# Design review: a minibinder against a hemerythrin-like protein

A tyrosine stands out on the mostly helical binding site of this hemerythrin-like domain-containing protein from Gammaproteobacteria, sharing the surface with leucines, methionines and aspartates.

Target sequence: MSQLIQDFKSEHLQISDLLLQAREVGVGNQQGRDLILSAKKMLLAHLNKEDQYLYPVLREAAENDESLKSTLTDYALDMDKISYDVMAFFSLYETGENTTEHFQQDCNNIIKALSKRITKEEAVLYKTYDKIKGA

Starting 64-residue minibinder: MLSKEVIELIEELPRLEAKLERLKNSEDLPFSFNERRRVLFEIADADVRLIRAIRKQLEEEAKQ

The binder lays its second helix across the site, passing that tyrosine, Tyr84. All structures and effects on binding described here are computed predictions, not laboratory measurements. Each mutant is built on, and compared with, the best binder so far, called the template.

## 1. Arg52Phe

Binder Arg52 forms a salt bridge with target Glu97 and a hydrogen bond to the Ser91 backbone. For the Arg52Phe mutant, predicted binding improves, and it becomes the template. The ring rests against target Leu92, Glu97 and Asn98, suggesting that covering this patch outweighs the lost polar bonds.

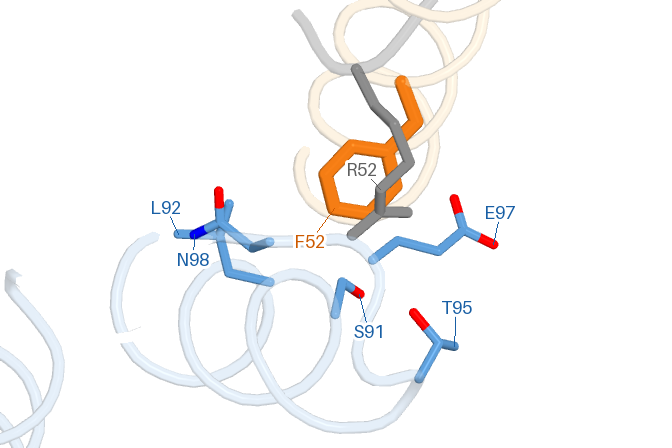
Arg52Phe, with the old side chain in gray, the new in orange, and target residues including Leu92, Glu97 and Asn98 in blue. Throughout, dashed lines are the polar contacts of just the one model drawn; the discussion ignores those that don't recur across predictions.

## 2. Asn34Phe

Binder Asn34 touches target Asp51 and hydrogen-bonds to it. Asn34Phe is predicted to destabilize the complex greatly. Phenylalanine still meets Asp51, but the hydrogen bond disappears, as does binder Arg38's salt bridge. A bulky ring probably crowds this charged spot.

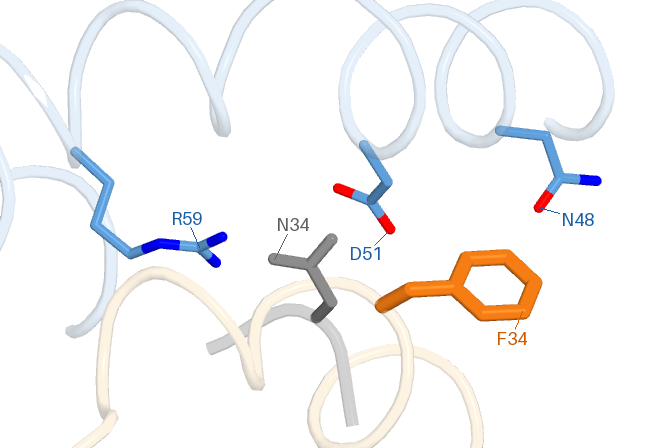
Asn34Phe with target Asn48, Asp51 and Arg59.

## 3. Arg38Lys

Binder Arg38 pairs with target Asp51. The binder bearing Arg38Lys is expected to engage the target about as tightly as the template, which is retained. Lysine finds no lasting contact, so this salt bridge appears dispensable.

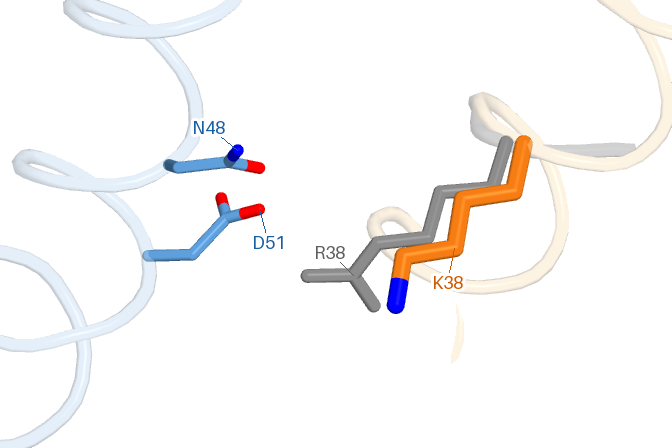
Arg38Lys with target Asn48 and Asp51.

## 4. Phe31Gln and Phe41Met

Binder Phe31 lies against target Arg59, while Phe41 nestles among target Leu44, Leu47, Ser83 and Met87. The predicted affinity conferred by Phe31Gln with Phe41Met trails the template's. Glutamine stays against Arg59 and adds a hydrogen bond, but methionine misses both leucines. Poorer hydrophobic filling may be responsible, though neither mutation is tested alone.

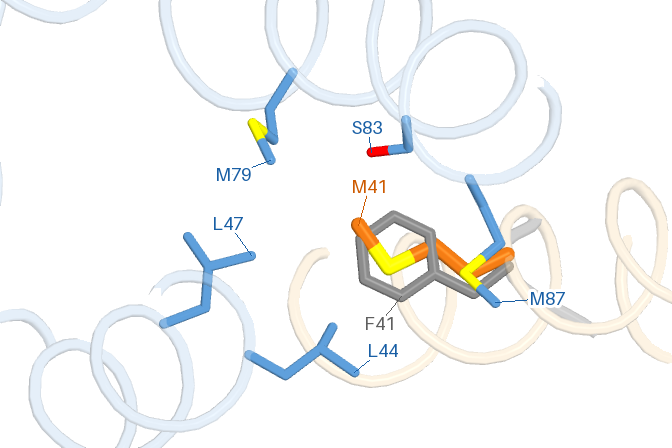
Phe41Met with target Leu44, Leu47, Ser83 and Met87.

## 5. Leu40Asn and Phe41Thr

Binder Leu40 contacts target Asp80 and Ser83, beside the patch that binder Phe41 covers. With Leu40Asn and Phe41Thr, the modelled complex forms far less readily. Asparagine hydrogen-bonds to the target's Asp80 backbone and touches Tyr84, while threonine reaches only Met87. Together, these polar replacements probably bury too little nonpolar surface.

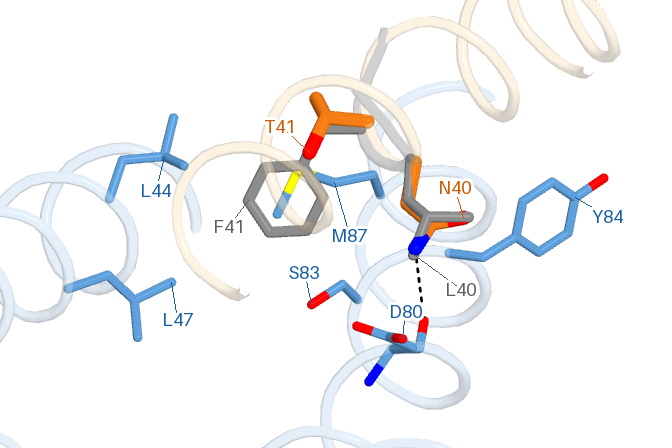
Leu40Asn and Phe41Thr with target Leu44, Leu47, Asp80, Ser83, Tyr84 and Met87.

## 6. Ile43Val

Binder Ile43 leans on target Tyr84. For the Ile43Val mutant, computed binding deteriorates. Valine, one carbon shorter, only grazes the ring, suggesting that isoleucine's reach matters.

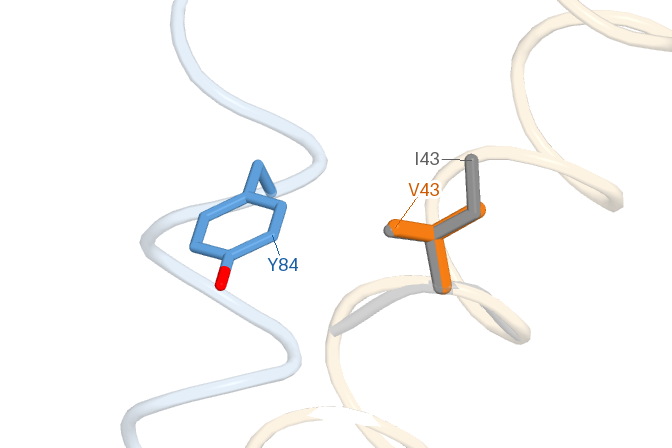
Ile43Val with target Tyr84.

## 7. Ala44Gly

Binder Ala44 sits against target Tyr84, Met87 and Ala88. Ala44Gly is predicted to stabilize the complex and joins the template. Glycine makes only glancing contact with Tyr84 and Ala88, so the contacts do not explain the gain. Removing the methyl group may relieve a tight fit.

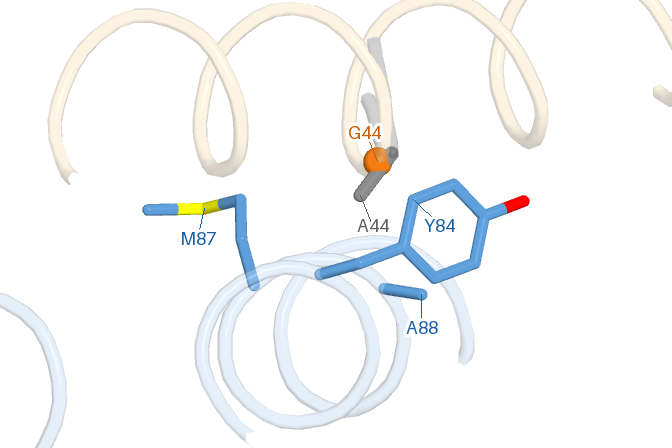
Ala44Gly with target Tyr84, Met87 and Ala88.

## 8. Arg37Lys

Binder Arg37 runs along target Leu47 and Met79 and forms a salt bridge with Asp51. The binder bearing Arg37Lys is expected to hold the target less tightly than the template does. Lysine keeps Leu47 and the bridge but loses Met79, so arginine's length and broad tip probably contribute beyond its charge.

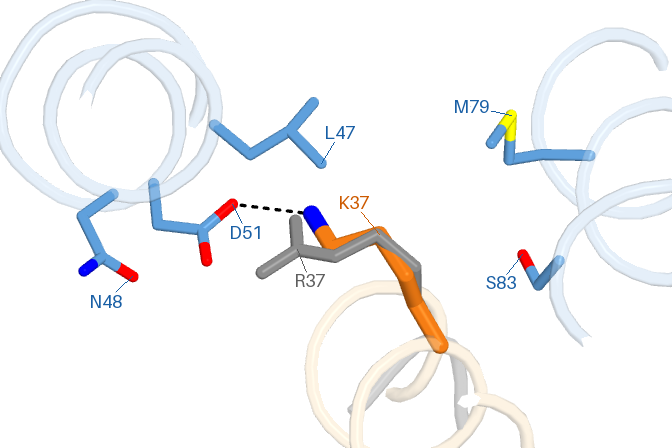
Arg37Lys with target Leu47, Asp51 and Met79.

## 9. Arg55Asn

Binder Arg55 hydrogen-bonds to target Asn98. The computed affinity with Arg55Asn roughly equals that of the template, which stays unchanged. Asparagine has no consistent partner, suggesting that this peripheral bond adds little.

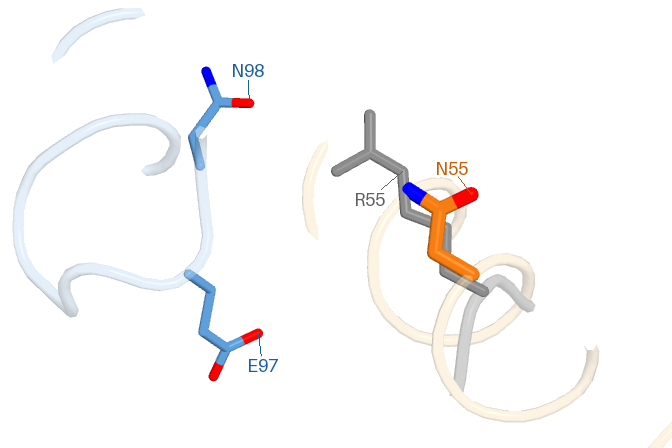
Arg55Asn with target Glu97 and Asn98.

## 10. Arg38Lys and Arg55Asn

Binder Arg38 and Arg55 reach target Asp51 and Asn98, respectively. With Arg38Lys and Arg55Asn combined, the modelled complex forms about as readily, and neither is carried forward. Lysine keeps the salt bridge this time, while asparagine again lacks a partner. Both positions appear tolerant.

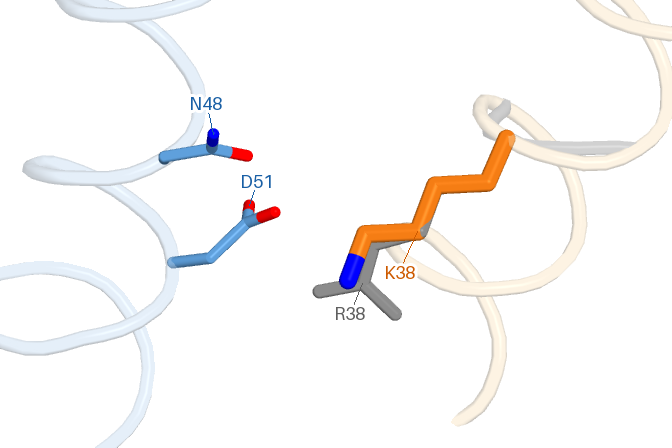
Arg38Lys with target Asn48 and Asp51.

## 11. Val48Phe

Binder Val48 fits against target Ala88, Ser91 and Leu92. For the Val48Phe mutant, predicted binding deteriorates sharply. The ring keeps Ser91 and Leu92 but trades Ala88 for target Asn98, probably because it is too large for valine's niche.

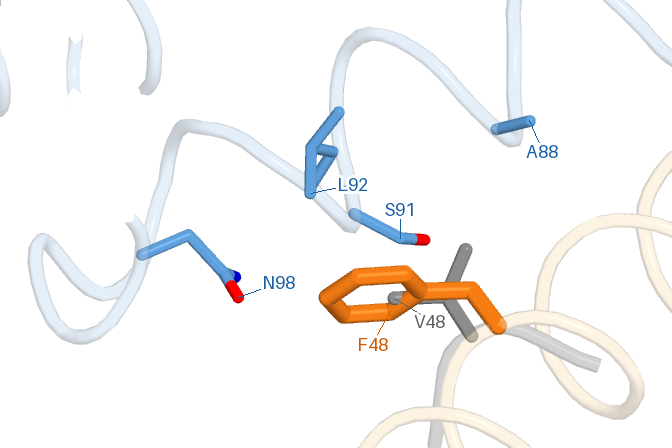
Val48Phe with target Ala88, Ser91, Leu92 and Asn98.

## 12. Arg37Phe

Binder Arg37 links target Leu47, Met79 and Asp51. Arg37Phe is predicted to destabilize the complex severely. No reliable bound arrangement emerges, leaving the new contacts unknown. A plausible cause is that phenylalanine cannot pair with Asp51's charge.

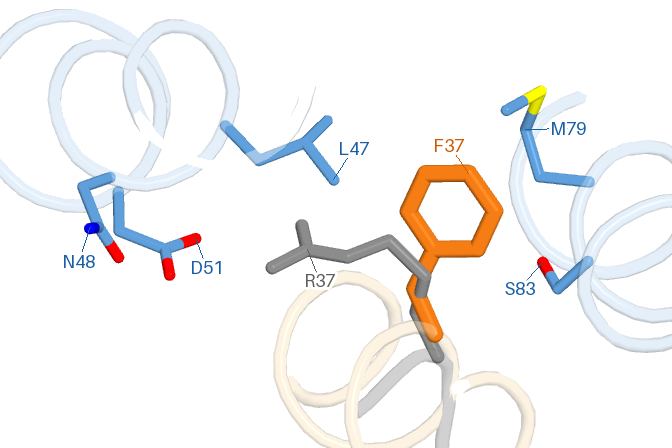
Arg37Phe with target Leu47, Asp51 and Met79.

## 13. Ile43Val and Val48Leu

Binder Ile43 touches target Tyr84, and Val48 meets target Ala88, Ser91 and Leu92. The binder bearing Ile43Val and Val48Leu is expected to engage far less tightly than the template. Its placement is too uncertain to assign contacts. Ile43Val alone is unfavorable on an earlier template, and leucine may add crowding, though its effect is not isolated.

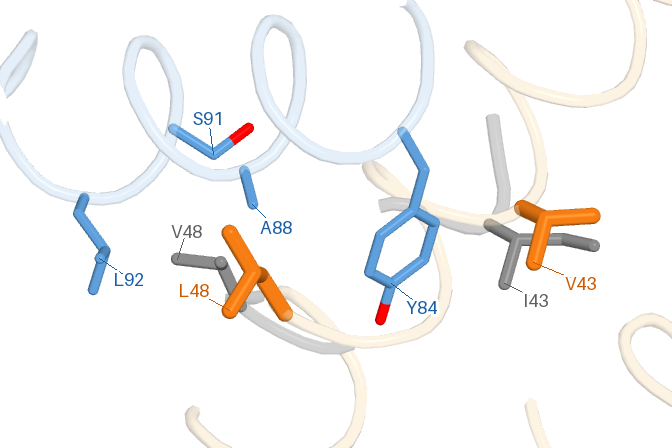
Ile43Val and Val48Leu with target Tyr84, Ala88, Ser91 and Leu92.

## 14. Phe31Tyr

Binder Phe31 rests on target Arg59. The predicted affinity conferred by Phe31Tyr falls far below the template's. The binder cannot be positioned with confidence, so contacts offer no explanation. The added hydroxyl may lack room or a partner.

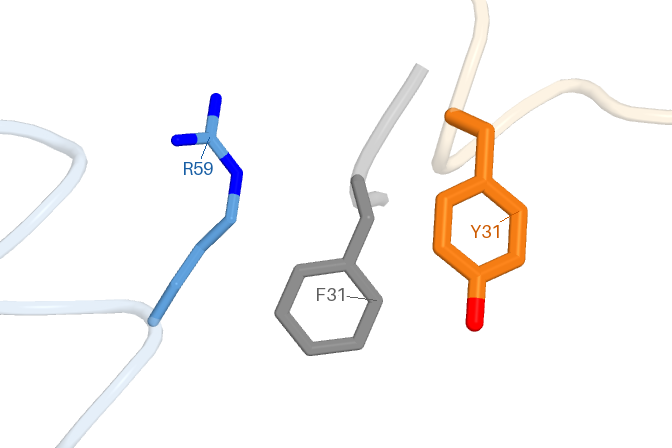
Phe31Tyr with target Arg59.

## 15. Arg49Phe

Binder Arg49 has no persistent contact with the target. With Arg49Phe, the modelled complex forms less readily. Phenylalanine finds no partner either, although binder Arg55 gains a hydrogen bond to the target's Glu97 backbone. These contacts leave the loss unexplained, but an exposed nonpolar ring may suit the binder poorly.

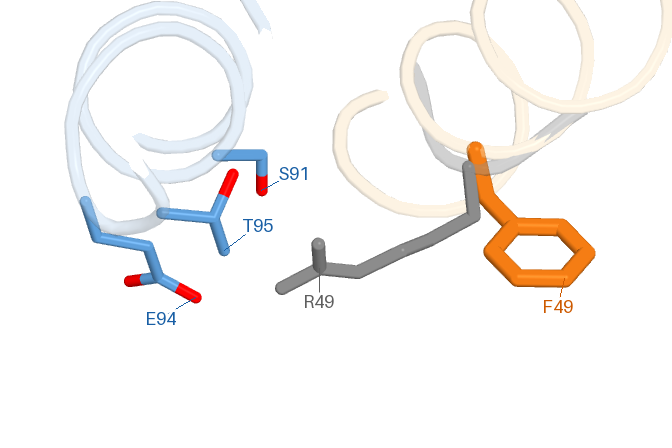
Arg49Phe with target Ser91, Glu94 and Thr95.

## 16. Pro30Ile and Asn34Pro

Binder Pro30 touches target Leu72 and Thr73, while Asn34 hydrogen-bonds to target Asp51 and Arg59. For the mutant with Pro30Ile and Asn34Pro, predicted binding improves, and both enter the template.

Isoleucine contacts target Arg59, Lys69 and Leu72, and the new proline rests on Asp51 without asparagine's hydrogen bonds. Binder Asp28 also gains a salt bridge with target Arg59. Moving the proline may reshape the start of the helix for a better fit, but neither mutation can be credited separately.

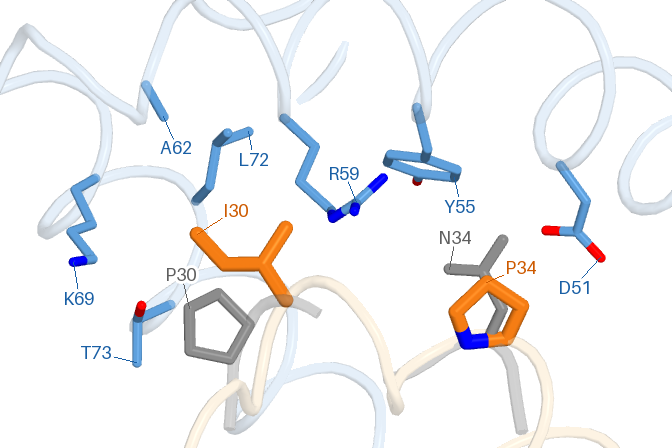
Pro30Ile and Asn34Pro with target Asp51, Arg59, Lys69, Leu72 and Thr73.

## The resulting design

The best design carries Pro30Ile, Asn34Pro, Ala44Gly and Arg52Phe. It is predicted to bind far better than the starting design, with a confidently modelled interface.

Final sequence: MLSKEVIELIEELPRLEAKLERLKNSEDLIFSFPERRRVLFEIGDADVRLIFAIRKQLEEEAKQ

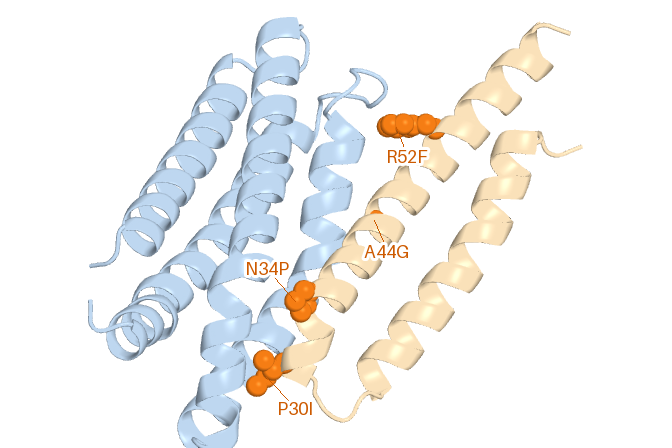
The final complex, with the target in pale blue, the binder in pale orange and side chains that differ from the start as orange spheres.

## What this target wants

The predictions favor a helix with a closely fitted nonpolar face. Binder Leu40 and Phe41 together cover the target's Leu44, Leu47, Asp80, Ser83 and Met87. Binder position 43 needs isoleucine's reach to target Tyr84, position 44 prefers glycine to alanine, and position 48 suits a compact valine. At position 52, phenylalanine beside target Leu92 is favored over arginine.

Toward the helix's start, they favor arginine at binder position 37, paired with target Asp51, and phenylalanine at 31, against target Arg59. Binder Ile30 and Pro34 are favored as a pair, while the polar bonds from positions 38 and 55 appear optional.

The predictions argue against phenylalanine at binder positions 34, 37, 48 and 49, and against small polar residues at 40 and 41 together. Even conservative mutations deserve caution, since Phe31Tyr, Arg37Lys and Ile43Val each weaken predicted binding.